# Side-chain changes in a nanobody against acyl carrier protein

Target, acyl carrier protein: MSENEIIERLEKIVRPYVQREDGLNDFKEETDFLKDLEINSANLVDVILDVEDEFNIEIDNTSMEGMLTVGDAKEIIQRKMGTH

Starting nanobody, numbered sequentially along the chain: QVQLVESGGGLVQAGGSLRLSCAASGFTDRLLRMGWYRQAPGKQRELVAAIHATGRTRYADFVEGRFTISRGNAKNTVYLQMNSLSVEDTAVYYCATLLLSSDYRKRTYWGQGTQVTVSS

Modelled complex:
Amino acid sequence: MSENEIIERLEKIVRPYVQREDGLNDFKEETDFLKDLEINSANLVDVILDVEDEFNIEIDNTSMEGMLTVGDAKEIIQRKMGTH
Amino acid sequence: QVQLVESGGGLVQAGGSLRLSCAASGFTDRLLRMGWYRQAPGKQRELVAAIHATGRTRYADFVEGRFTISRGNAKNTVYLQMNSLSVEDTAVYYCATLLLSSDYRKRTYWGQGTQVTVSS
Repeated sequence: MSENEIIERLEKIVRPYVQREDGLNDFKEETDFLKDLEINSANLVDVILDVEDEFNIEIDNTSMEGMLTVGDAKEIIQRKMGTH
Repeated sequence: QVQLVESGGGLVQAGGSLRLSCAASGFTDRLLRMGWYRQAPGKQRELVAAIHATGRTRYADFVEGRFTISRGNAKNTVYLQMNSLSVEDTAVYYCATLLLSSDYRKRTYWGQGTQVTVSS
């Protein structure tokens, strides 16, 4: 799965939780879930669960704590998919 | 303390149906997901089906449309409707409940398991 496809799917997953919609105008690896999109931190867990379902992976507590940007999420997804 | 009450297991002929239920209580943490795992003798425990608090469901590939997970009217209750059962479905089925603590850590709580036996 290409990096562009991962980012495209991530945008669809996060869109329902976004509070600052102009953050989606330039959705890229540097986009911060909390600062740029203003996703509530409690709802970030719901994003993670949706990511797990979309990509058929498991994201542990350590990985979850380090998932701040779209790029972080992409790297976690690539790593978890590569390990199976 | 977290409590899980499972029911619905038993002996059934191949092609038959069973409905498992699980009710979770004794917690104030946020419920993220409830589901079912199974373990046959000599095998690893494997996911069967899960339902998220949002209503989104997930099924293992071997389910092949035969099982349906659903949420009950009672608080924190889930059902697994199991149709077209085969001998390969024989296992102990465990209710699993995923909770989120106030410091944003996930933890899974397990039921004691209920035996499902499918005879040919």

Nothing here was measured: all structures and effects on binding are a model's predictions.

## H52Y and R56K

Both changes fall in the binder's CDR2. H52 rests on target L49 and hydrogen-bonds to D53, while R56 forms salt bridges with target D50 and D53.

Predicted binding is weaker, so the start remains the running best. The variant has no reliable pose. Tyrosine may be too bulky, or lysine may span two carboxylates less well than arginine.

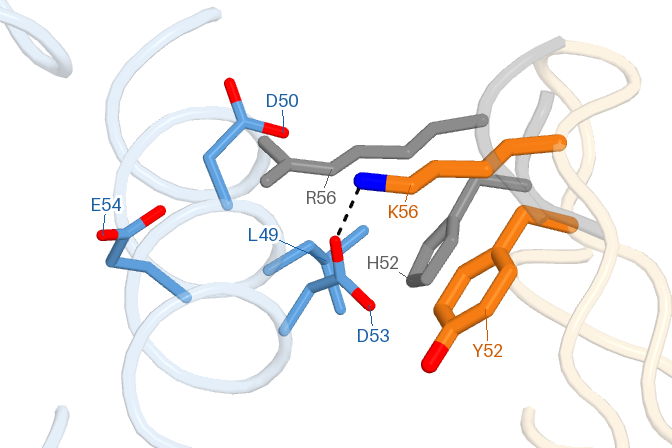
H52Y and R56K near target L49, D50 and D53, with old side chains gray, new ones orange and target residues blue. Each close-up shows one of several predicted models, with close polar atoms joined by dashes; the text follows the consensus of the predictions, so the two can differ.

## L98M and K106H

In CDR3, L98 only grazes target L49. K106 pairs with target E52, hydrogen-bonds to the I59 backbone, lies against M64 and bonds to N61 through its own backbone.

The calculation disfavors this variant and cannot place it confidently. Histidine, shorter and mostly neutral, probably cannot replace lysine's charged tip, although L98M may also contribute.

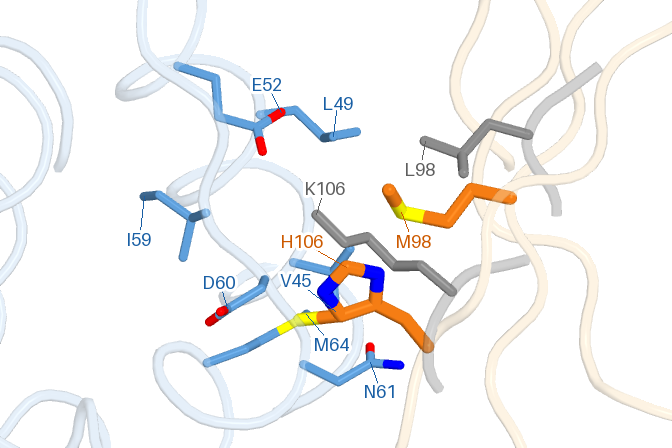
L98M and K106H near target L49, E52, I59, N61 and M64.

## R30K and K106N

R30 in CDR1 makes a salt bridge with target D46 and a hydrogen bond to the A42 backbone. It changes together with K106, the partner of target E52.

The predicted effect is negative, and the pose is uncertain. Asparagine removes a positive charge and lysine offers fewer hydrogen-bonding options than arginine, so either could be responsible.

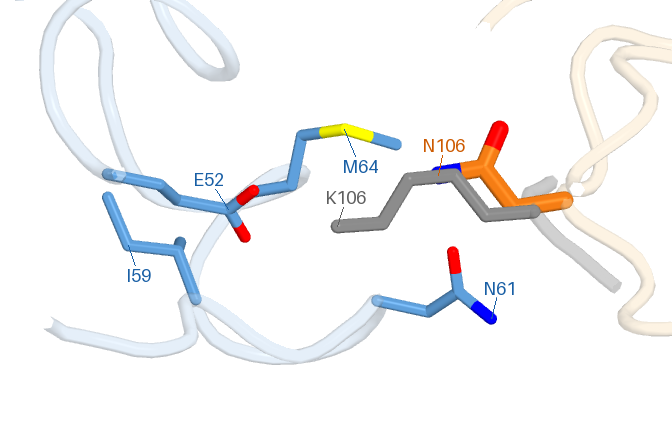
K106N laid onto the running best's pose, near target E52, I59, N61 and M64.

## L32M

L32 in CDR1 sits against V45 and L49, a hydrophobic patch on a target helix.

Methionine here is predicted to diminish binding. No dependable pose emerges, but since both side chains are nonpolar, the patch may prefer leucine's particular shape.

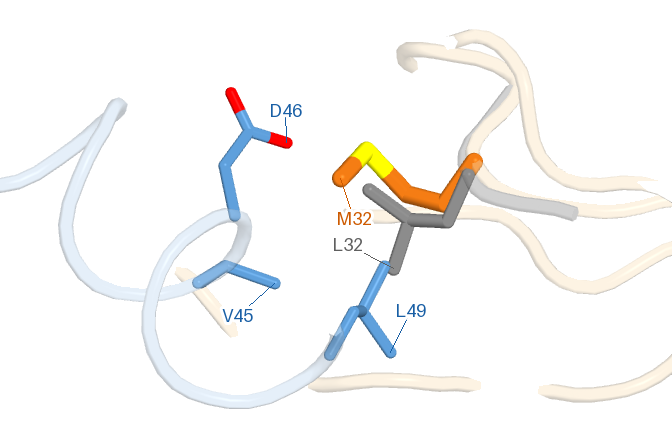
L32M beside target V45, D46 and L49.

## R30I and R58K

This variant replaces R30, which engages target A42 and D46, and CDR2's R58, which leans on target D53 and hydrogen-bonds to N56.

Predicted binding is weaker than for the start, and the new contacts are unresolved. Isoleucine cannot form a salt bridge, a plausible cost, but its effect is not separated from that of R58K.

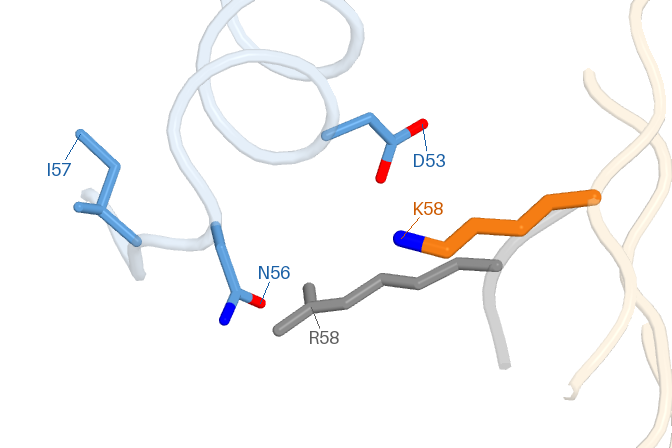
R58K near target D53, N56 and I57.

## Y104F and R107E

In CDR3, Y104 touches target A42, while R107 has no lasting contact with the target.

The modelled interface improves greatly, and both changes enter the running best. F104 now lies against target V45 and M64, whereas E107 still has no steady partner. Losing the hydroxyl may let the ring settle on nonpolar surface, but the charge reversal could also act indirectly on the loop, so neither earns the credit alone.

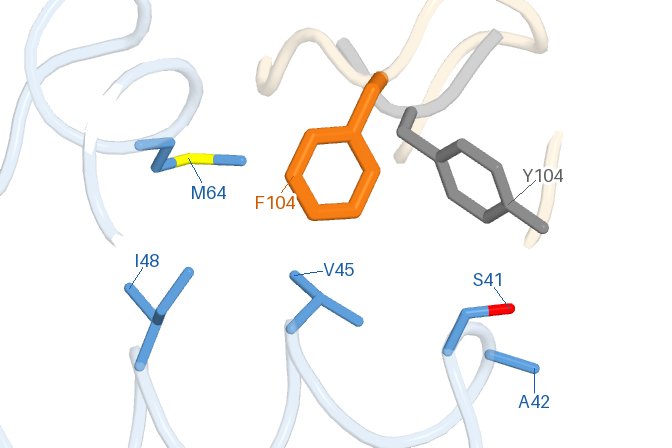
Y104F near target A42, V45 and M64.

## F104M and R105P

Binder F104 covers target V45 and M64. Its neighbor R105 rests on target N61 and forms a salt bridge with E65.

The calculation strongly disfavors the pair, leaving no trustworthy pose. Proline removes the charge and restricts the backbone, which may distort CDR3; methionine's share is unknown.

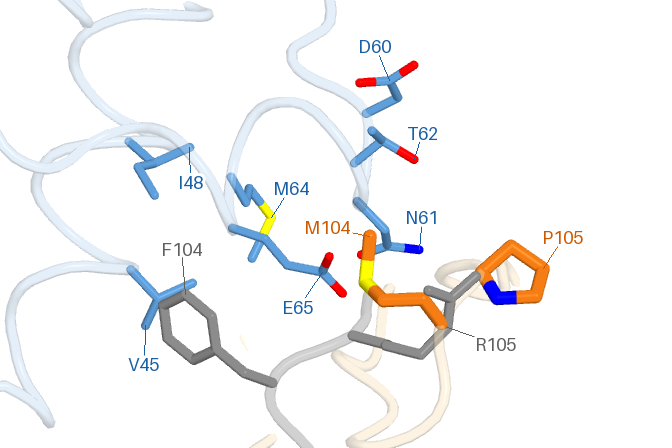
F104M and R105P laid onto the running best's pose, near target V45, N61, M64 and E65.

## L32D and R56Q

Binder L32 occupies the target's V45 and L49 patch, and R56 spans target D50 and D53.

The modelled interface deteriorates sharply and the binder shifts. D32 holds no steady contact, and Q56 meets target Y17. Binder R30 loses target A42 and D46, while R33 trades target E52 for D53. New contacts from binder Y37 to target D53 and binder H52 to target D46 do not compensate. Adding a carboxylate and removing a cation probably both suit this acidic helix poorly.

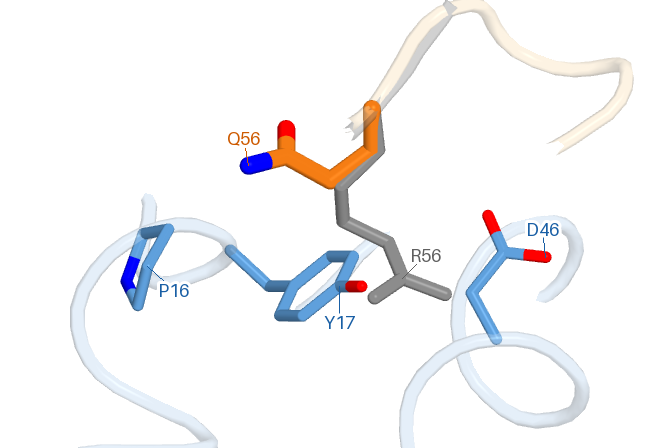
R56Q near target P16, Y17 and D46, with the old binder laid onto the new pose.

## H52T and R105E

Binder H52 contacts target L49 and D53, and R105 pairs with target E65.

Predicted binding is much weaker, with no settled pose. Glutamate would be expected to repel E65, and threonine may be too short to reach histidine's partners.

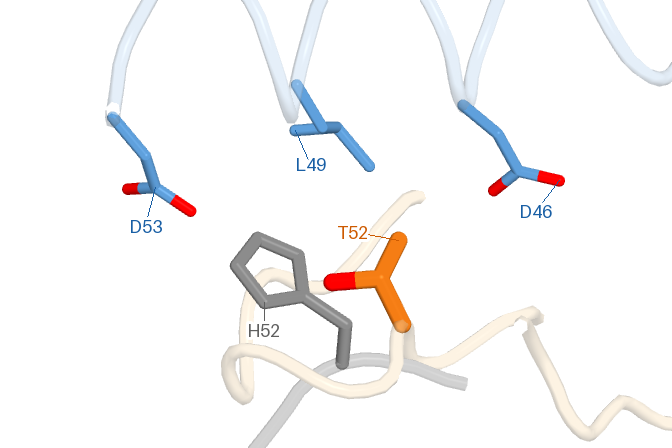
H52T near target D46, L49 and D53.

## F104N and R105Y

Here the binder exchanges the ring that meets target V45 and M64 and the arginine that meets N61 and E65.

The predicted effect is strongly negative. In a shifted pose, N104 only brushes target N61 and M64, while Y105 stays against N61 without a salt bridge. The lost charge pair is a likely cause, though it is not tested alone.

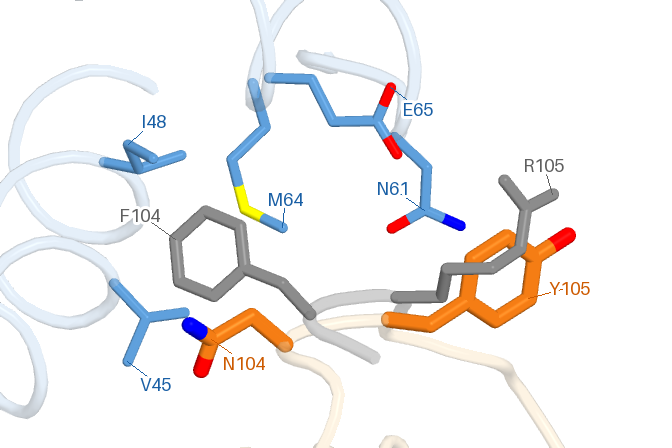
F104N and R105Y near target V45, N61, M64 and E65.

## R33S

R33 in CDR1 forms a salt bridge with target E52.

This single change is predicted to diminish binding substantially, and the variant cannot be positioned reliably. Serine is short and neutral, which suggests that a long, positive side chain matters here even though binder K106 also pairs with E52.

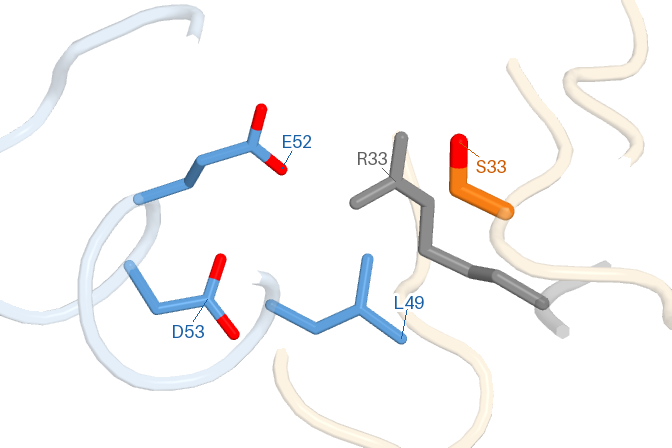
R33S near target L49, E52 and D53.

## T57I

T57 lies in CDR2 between two interface arginines but has no persistent target contact itself.

Isoleucine is favored by the calculation and joins the running best. It makes no steady contact either, so the contacts do not explain the gain.

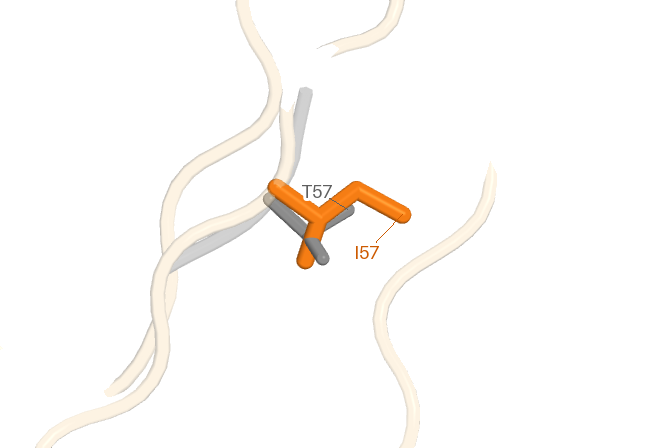
T57I, with no target residue close enough to be drawn.

## L32I and R105T

Binder L32 lies on target V45 and L49, and R105 reaches target N61 and E65.

Predicted binding is far weaker, and the pose is undetermined. Isoleucine branches closer to the backbone and may fit the patch poorly, while threonine cannot keep the salt bridge.

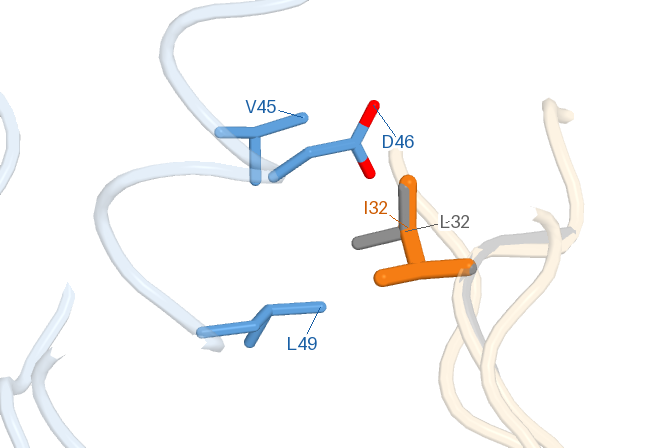
L32I laid onto the running best's pose, near target V45, D46 and L49.

## R58K and K106R

Both changes conserve charge. In the running best, R58 has a salt bridge to target D53 and a hydrogen bond to N56, while K106 contacts target L49, E52, I59, N61 and M64.

The modelled interface deteriorates. K58 touches target D53 and bonds to its backbone, but lacks the salt bridge and the N56 bond. R106 keeps most of lysine's partners, exchanging target L49 for V45. Elsewhere, binder R33 loses target E52 and binder L98 loses target L49, hinting that the larger arginine disturbs its neighbors.

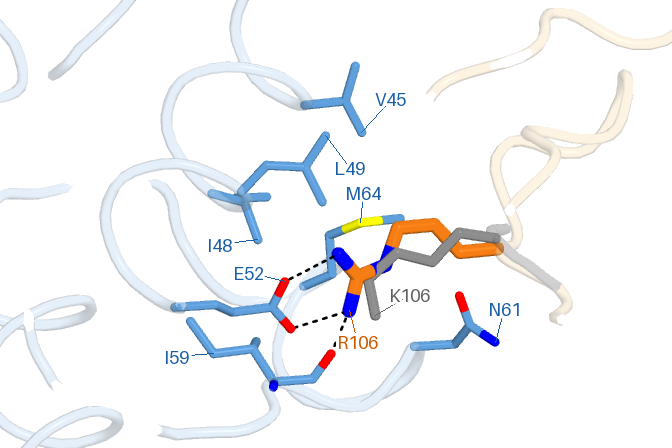
K106R near target V45, L49, E52, I59, N61 and M64.

## R58K and F104G

R58, the partner of target D53 and N56, now changes alongside F104, which lies on target V45 and M64.

The pair is predicted to boost binding, and this variant becomes the running best. K58 rests on target D53 and hydrogen-bonds to its backbone and to N56. G104 scarcely reaches target M64, and binder K106 loses its contact with target L49.

The contacts offer no clear reason for the gain. Glycine may let CDR3 relax, but neither change is isolated. The result does show that the ring is dispensable in this model, and it suggests that the earlier R58K variants may have suffered from their accompanying changes.

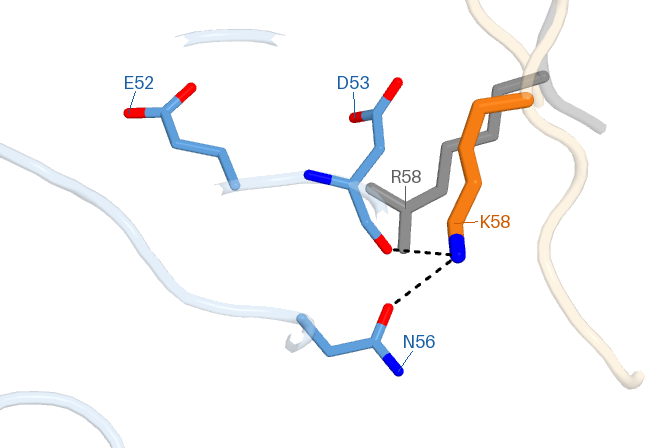
R58K near target E52, D53 and N56.

## R30N and K58L

Binder R30 holds target D46 and the A42 backbone, while K58 bonds to target N56 and the D53 backbone.

This variant is heavily disfavored by the calculation and has no convincing pose. Both changes remove positive charge facing an acidic surface, and leucine's side chain cannot hydrogen-bond, which together probably account for the loss.

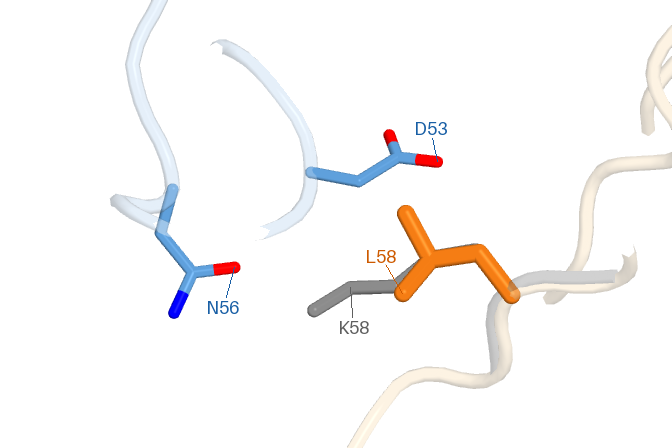
K58L laid onto the running best's pose, near target D53 and N56.

## The overall best: T57I, R58K, Y104G and R107E

The best design has a confidently modelled interface and far stronger predicted binding than the start.

Its sequence: QVQLVESGGGLVQAGGSLRLSCAASGFTDRLLRMGWYRQAPGKQRELVAAIHATGRIKYADFVEGRFTISRGNAKNTVYLQMNSLSVEDTAVYYCATLLLSSDGRKETYWGQGTQVTVSS

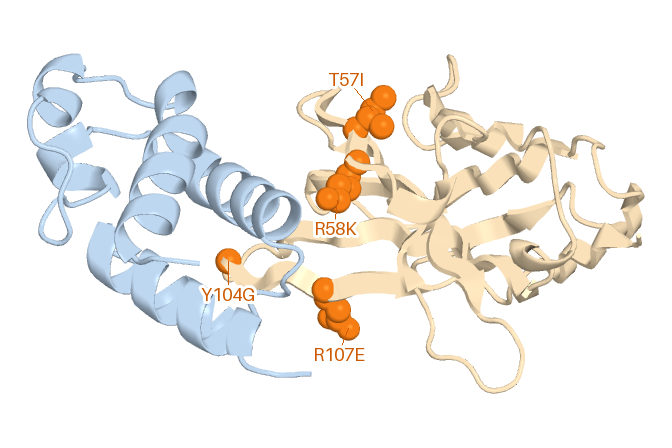
The final complex, with the target pale blue, the binder pale orange and side chains that differ from the start as orange spheres.

## What this target wants from a binder

The predictions favor long, positive side chains facing the target's carboxylates: binder R30 at D46, R33 and K106 at E52, R56 at D50 and D53, and R105 at E65. The evidence is cleanest for R33, the only one changed alone. Binder H52 and K58 add hydrogen bonds around target D53 and N56.

Amid these charges, target V45 and L49 are covered by the binder's nonpolar L32, L98 and L100, and at position 32 even methionine is disfavored. There is more freedom elsewhere: isoleucine is favored at 57, and favored variants carry phenylalanine or glycine at 104 and glutamate at 107, which has no steady target contact.

The predictions argue against removing or reversing the paired charges, placing an acid on the hydrophobic patch, and assuming that a similar side chain is a safe replacement at the core of the interface.